# Edits to a minibinder against an ABC transporter substrate-binding protein

The binder covers a surface of helices, strands and loops on an ABC transporter substrate-binding protein from Alphaproteobacteria. Hydrophobic side chains lie among charged ones there, alongside a loop rich in glycine and proline. The binder itself is a helical protein of 67 residues.

Target sequence: MRSRRAIIQSGMAAGATLAVPGLLLAAASPDAIKGAAGFIKAIAARAIDILQANSDKIEAREAQFRDLLSNGFDMPFIARFVLGKHWRKATPQQRADYQALFTEFILQSYSRRMGGYSGESFSVAGARAAGKKDVLVRTKIVRPGGPPIKADWRVRPKDGQYRIIDIMVEGVSMAVTQRSEFNAVVRRGGMQGLLQALRARTEKFGVAS

Starting binder sequence: MSLKEKYIKKLDEMYEKIKKQGKFFTSYQFKVLYKYVRNRIKEMKDEKEMEKFYEREVKKLEEILKQ

Predicted complex (target, then binder):
């Protein structure tokens, strides 16, 4: 039988290996990196399918992109991140209104500007751990008649699934840029000013808000 | 001034204009396209291709500014 010292060291080694605080701050596993890359490929394929099937039907395209956002993006997290320090000062009703309007703002800002499918192709160029839990998936969007666009996707594992929490296109974070813009609006006119601006921007007042 | 320097200067002037306008919620799409065009102009070697690319992409930037 092992000595009491050997038993203690075996327990400490196992516990220390699994529970060292600095090592628990380590990055996403190789399986999570591969899974996030596959997830981004699936999201891109779905987005292309939506564009191909609905090239001239803005409303149908918007409805399907809403489903893509709901299933592929952590919209509650992104909306809260974009509001930043102003989240704590918002009432429960303001938070609910804001989250609904933020989703509509994203849909209308991006689905309206997509002029339909023009033969773009999408490829994953690599993936790596980012921060404590996230995966950064690097992609290229190849367009007819122009050099590729570089897009990086920040993916977070959540509840047994993957969710996008940011897009960085040509080195520009969507979430960080939106936070700077929203901060400026709240500083000028408070949460009410932001909500009014989001309503005015979305053109479709009366969408379930 | 070289063709690259001329185009980069024009792009930077457009970017400063949208920042001063303070247009609500247009800056991300403009900033992305601005960065894309600027980065690619810096990488291009063929002036004829650069001019064709610049003229095409600047129209898109101008359309964003009109919204």
């Amino acid at each position: 039988m092992r000595s009491r010292r050997a038993i203690i060291q075996s327990g400490m080694a196992a516990g220390a290996t699994l529970a060292v605080p600095g090592l628990l701050l380590a990055a996403a596993s190789p399986d999570a990196i591969k899974g996030a890359a596959g997830f981004i490929k699936a999201i891109a394929a779905r987005a292309i399918d939506i564009l191909q099937a609905n090239s001239d039907k803005i409303e149908a395209r918007e409805a399907q992109f809403r489903d893509l956002l709901s299933n592929g993006f952590d919209m509650p997290f992104i909306a809260r991140f974009v509001l930043g320090k102003h989240w704590r000062k918002a009432t429960p009703q303001q938070r609910a209104d804001y989250q609904a309007l933020f989703t509509e703002f994203i849909l209308q800002s991006y689905s309206r500007r997509m002029g339909g499918y023009s033969g773009e192709s999408f490829s994953v160029a690599g993936a790596r751990a980012a921060g404590k839990k996230d995966v950064l998936v690097r992609t290229k969007i190849v367009r007819p008649g122009g050099p590729p666009i570089k897009a990086d996707w920040r993916v977070r594992p959540k509840d047994g699934q993957y969710r996008i929490i940011d897009i960085m296109v040509e080195g520009v974070s969507m979430a960080v840029t939106q936070r700077s813009e929203f901060n400026a609006v709240v500083r000028r006119g408070g949460m009410q000013g932001l909500l009014q601006a989001l309503r005015a921007r979305t053109e479709k007042f009366g969408v379930a808000s | 001034m070289s063709l690259k320097e001329k185009y980069i200067k024009k792009l930077d002037e457009m970017y400063e204009k949208i920042k001063k306008q303070g247009k609500f919620f247009t800056s991300y799409q403009f900033k992305v396209l601005y960065k894309y065009v600027r980065n690619r102009i810096k990488e291009m070697k063929d002036e004829k291709e650069m001019e064709k690319f610049y003229e095409r992409e600047v129209k898109k930037l101008e359309e964003i500014l009109k919204q």

All structures and effects on binding are computed predictions, not measurements. In the starting model, the binder's second helix and the loop before it supply most of the interface, and its third helix reaches the target loop around P147. Every residue numbered above 100 belongs to the target. Each design is made from the running best and compared with it.

1. V32S replaces a valine in the binder's second helix that rests against target V169 and V172. The design is expected to be a much weaker binder than the start and is set aside. The model cannot place it reliably, so its contacts are unknown. Putting a small polar group in a hydrophobic contact probably removes support that this version of the interface needs.

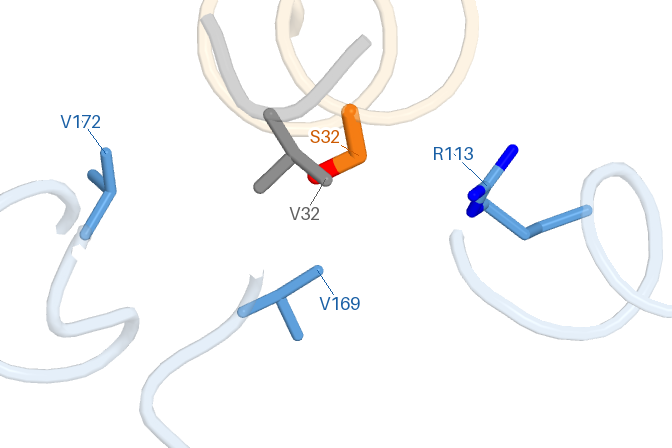
V32S near target R113, V169 and V172, with the old side chain in gray, the new one in orange and target residues in blue. These views use one predicted model apiece and draw its polar contacts as dashes; the text goes by what most predictions agree on, which may be fewer bonds.

2. Y28F removes the hydroxyl from a second-helix tyrosine that contacts target Y110, V172, S173, M174 and T177 and hydrogen-bonds to the V172 backbone. A weaker binder is expected, and the start remains the running best. Phenylalanine keeps the ring contacts and adds V169, but the hydrogen bond is gone, and binder Q29 loses its hold on target R113. In this setting, the polar losses may outweigh the added packing.

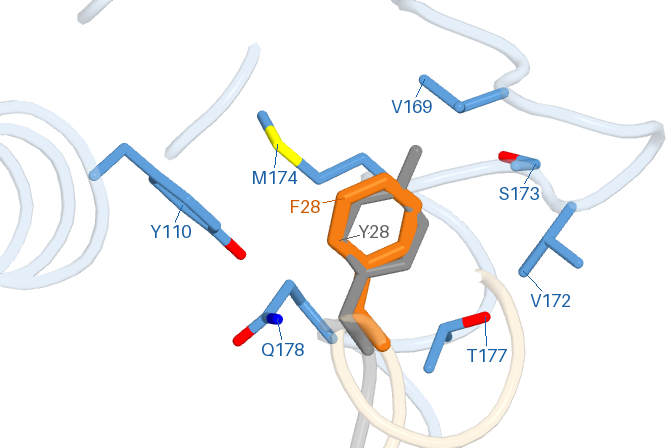
Y28F among target Y110, V169, V172, S173, M174 and T177.

3. F24P changes a residue in the loop before the second helix, where phenylalanine lies against target V185 and A197. This design is expected to be a stronger binder and becomes the running best. Proline only grazes E181 and V185, but its neighbours gain: the backbones of binder F25 and T26 now hydrogen-bond to target E181, and F25 reaches L194. Proline restricts backbone rotation, so it probably holds the loop in a shape that suits these contacts.

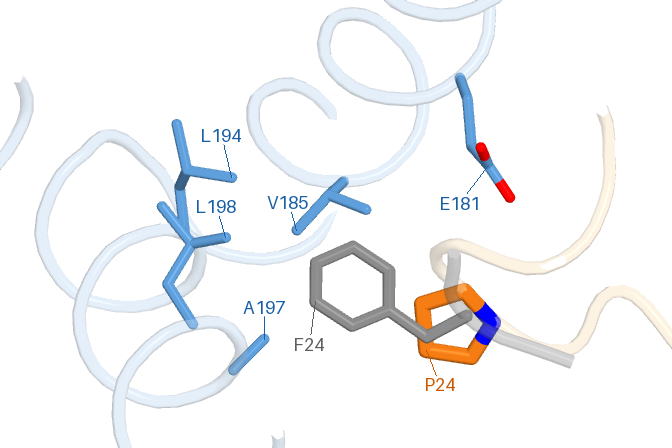
F24P near target E181, V185, L194 and A197.

4. R40I replaces a second-helix arginine that touches target P147, hydrogen-bonds to the P148 backbone and forms a salt bridge with E170, while lying near the like charge of K150. The result is expected to be a much weaker binder, so arginine stays. Isoleucine retains only the P147 contact, although binder Y36 gains a hydrogen bond to target R143. The arginine's polar interactions appear to be worth far more than relief from repulsion by K150.

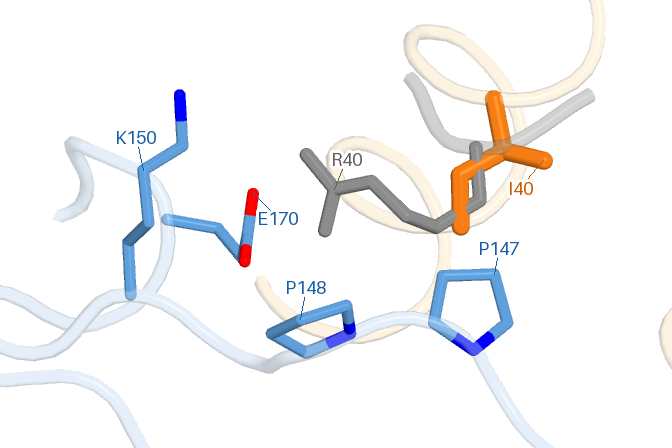
R40I beside target P147, P148, K150 and E170.

5. Q29E puts a negative charge in the second helix, where glutamine touches and hydrogen-bonds to target R113. The prediction is for a much weaker binder, and the edit is dropped. Glutamate stays against R113 and forms a salt bridge with it, so the contacts do not explain the loss.

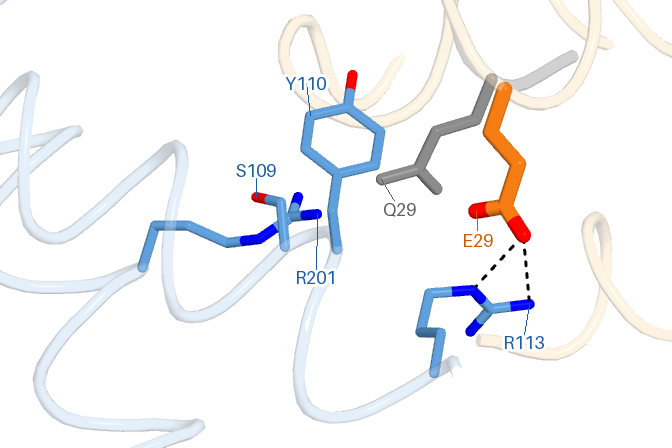
Q29E with target S109, Y110, R113 and R201.

6. F53M exchanges a third-helix ring that leans on target P147 for a flexible side chain. Expected binding is about the same, and the running best stands. Methionine also contacts P147. Elsewhere, binder Y36 gains a hydrogen bond to R143 and binder E43 a salt bridge with K150, while binder R40 loses its bond to the P148 backbone. Either hydrophobic side chain seems able to cover the proline.

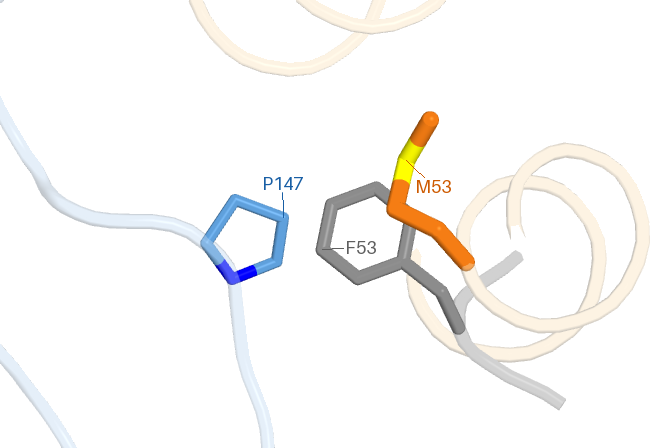
F53M next to target P147.

7. Y28F is now made in the binder carrying P24, where the tyrosine still contacts target Y110, V172, S173, M174 and T177 and bonds to the V172 backbone. Here the design is expected to be a stronger binder, and the edit is carried forward. Phenylalanine again trades the hydrogen bond for contact with V169. Binder E43 gains a salt bridge with target K150, and binder Q29 loses its packing against R113. Only F24P separates this design from design 2, so the loop's added bonds to E181 may make the hydroxyl dispensable.

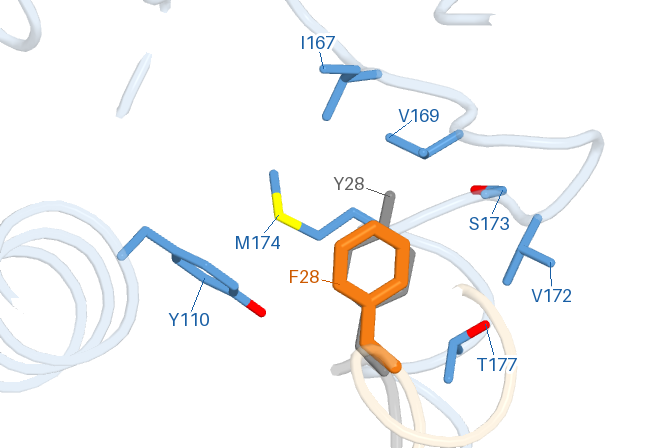
Y28F among target Y110, I167, V169, V172, M174 and T177.

8. K48E reverses the charge of a third-helix residue with no lasting target contact. The design is expected to be neither a stronger nor a weaker binder and is not kept. Glutamate does not engage the target either, though binder Q29 settles back against R113. The position probably lies too far from the interface for its charge to matter.

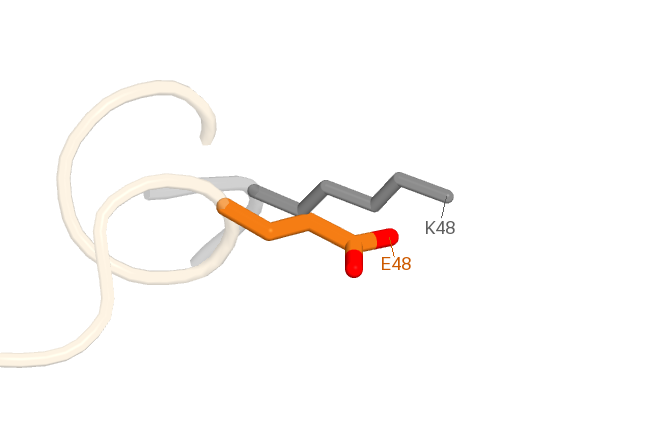
K48E, with no target residue close enough to be drawn.

9. Q29E is made in the binder carrying P24 and F28, whose glutamine only brushes target R113 and R201. Predicted binding is essentially unchanged, and the running best keeps glutamine. Glutamate lies against R113 and forms a salt bridge, and binder F25 gains a backbone hydrogen bond with R201. The same bridge accompanies a large loss in design 5, which has Y28, suggesting that the neighbouring residue governs whether the charge is tolerated.

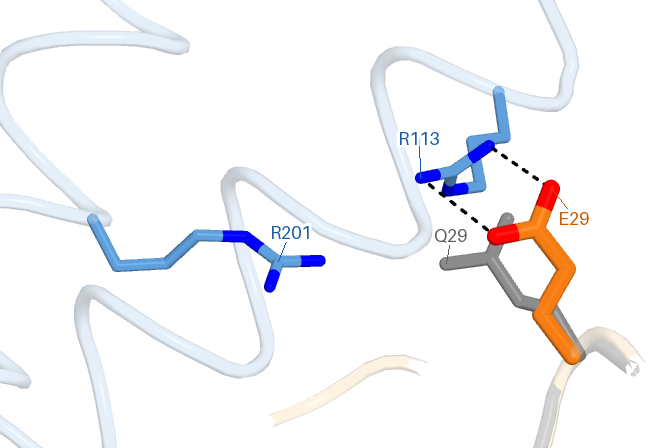
Q29E near target R113 and R201.

10. Y7F removes a hydroxyl in the first helix, at a position that makes no consistent contact with the target. An about equally strong binder is expected, and the edit is not adopted. Phenylalanine likewise stays off the target, which probably accounts for the result. Binder F25 picks up a contact with V185, without evident benefit.

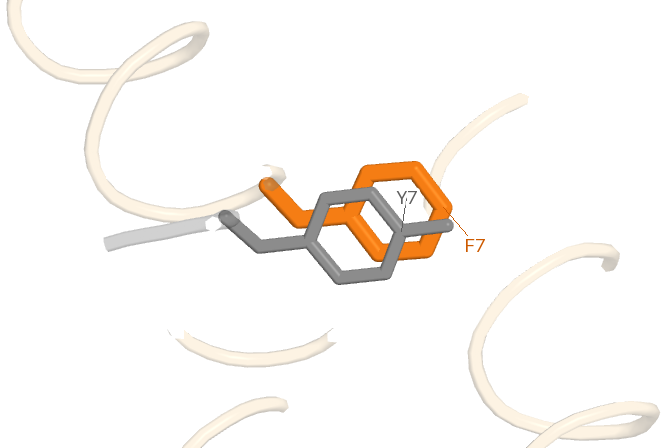
Y7F, with no target residue near enough to appear.

11. K60E reverses a positive charge in the third helix that sits close to the positive target R143. The design is expected to bind about as strongly as the running best, which stays in place. Glutamate removes the like-charge pairing but scarcely reaches R143. The two side chains may be too loosely associated for either charge to count for much.

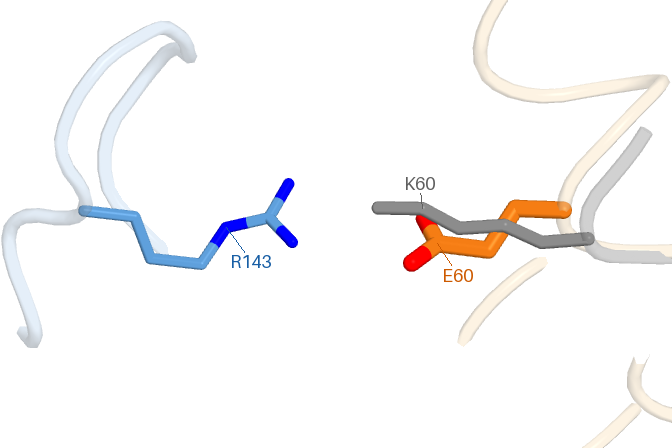
K60E near target R143.

12. T26L alters the loop residue whose backbone hydrogen-bonds to target E181. This design is expected to be a weaker binder, so threonine is retained. Leucine keeps the backbone bond, and the contacts offer no explanation. One possibility is that threonine's short, polar side chain better supports the turn into the second helix.

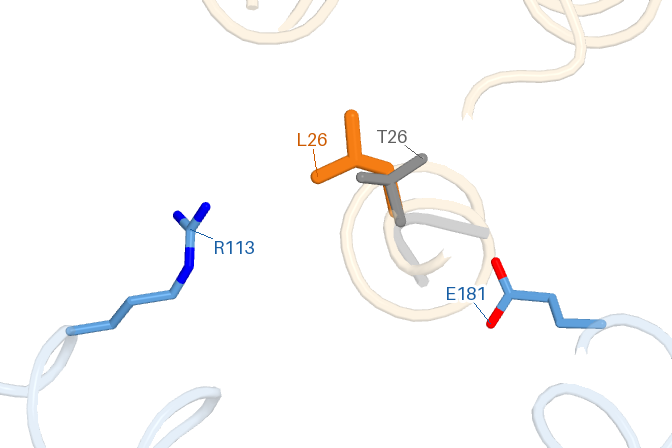
T26L with target R113 and E181.

13. V32F puts an aromatic ring in place of the second-helix valine that meets target V169 and V172. A much weaker binder is expected, and the running best is unchanged. No dependable binding arrangement emerges from the model. The ring is probably too large for the space between the helix and the target valines.

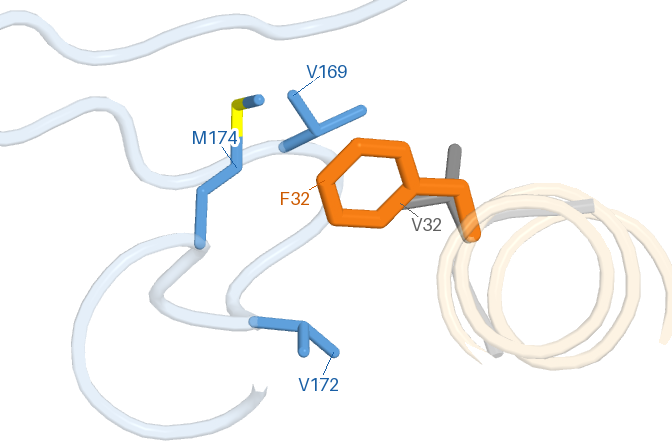
V32F beside target V169, V172 and M174.

14. M14L+Q29E+V32S+V37A combines an edit in the first helix with three in the second. Binder M14 and V37 have no steady partners on the target, Q29 lightly touches R113 and R201, and V32 rests on V169 and V172. The combination is expected to be a stronger binder, and all four edits enter the running best. E29 lies against R113 in a salt bridge, S32 contacts V169 but not V172, and L14 and A37 remain off the target. No single edit can be credited: Q29E alone is neutral in this background, and V32S alone is very costly in the start. The edits at 14 and 37 might adjust how the helices sit together, or the earlier edits at 24 and 28 might make serine tolerable.

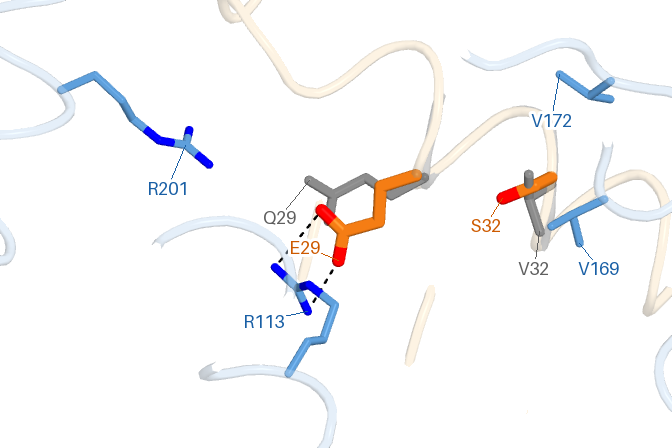
V32S and Q29E with target R113, V169, V172 and R201.

15. Y36N shortens a second-helix tyrosine that lies against target P147, I149 and E170 and hydrogen-bonds to R143 and the P147 backbone. The design is expected to be a much weaker binder and is set aside. Asparagine touches E170 and hydrogen-bonds to it and to the P148 backbone, but the contacts with R143, P147 and I149 disappear, and binder R40 loses its own bond to P148. The new hydrogen bonds apparently cannot replace the reach and broad surface of tyrosine.

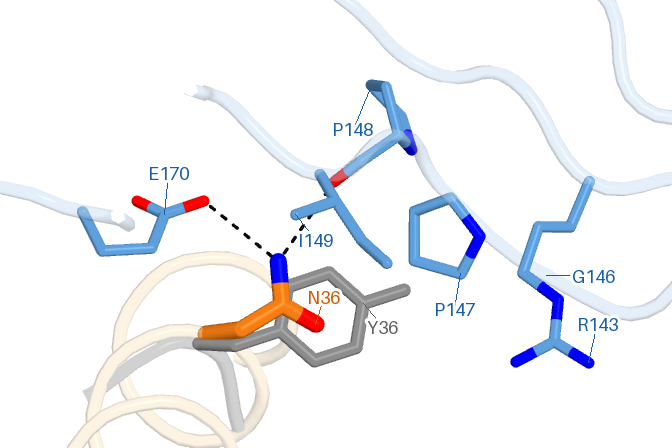
Y36N among target R143, P147, P148, I149 and E170.

The overall best is design 14, which carries M14L+F24P+Y28F+Q29E+V32S+V37A. It is expected to be a much stronger binder than the start, and its interface is modelled with confidence.

Final binder sequence: MSLKEKYIKKLDELYEKIKKQGKPFTSFEFKSLYKYARNRIKEMKDEKEMEKFYEREVKKLEEILKQ

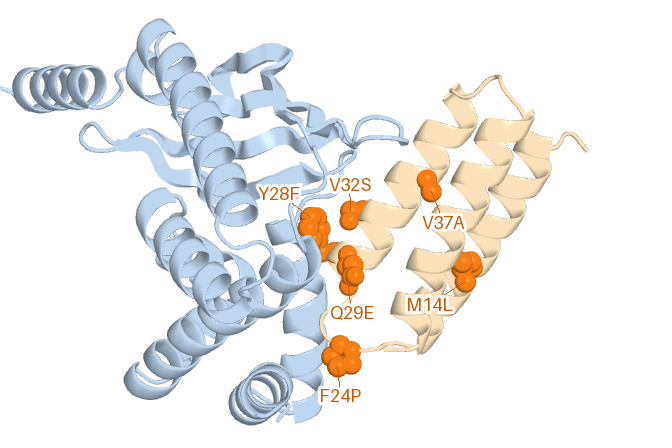
The whole final complex, with the target in pale blue, the binder in pale orange and side chains that differ from the start as orange spheres.

Against this target, the predictions favor a binder anchored by its second helix and the preceding loop. In the loop, they prefer proline to phenylalanine at 24 and threonine to leucine at 26, with the backbone of residues 25 to 27 and the S27 side chain bonding to target E181. Binder F25, itself never edited, covers the hydrophobic patch of target F105, F182, L194, A197 and L198. An aromatic ring at 28 lies across target V169, V172 and M174, with phenylalanine preferred once P24 is present. Farther along the helix, the predictions favor tyrosine at 36 and arginine at 40, long side chains that combine packing with polar bonds around target P147, P148 and E170.

The edits to avoid are those that strip these interactions from 36 or 40, or put a bulky ring at 32. Serine at 32 and glutamate at 29 fit the best design, but each causes a large predicted loss in an earlier one, so neither should be transferred without its context. The substitutions tried at 7, 48, 53 and 60 make little predicted difference.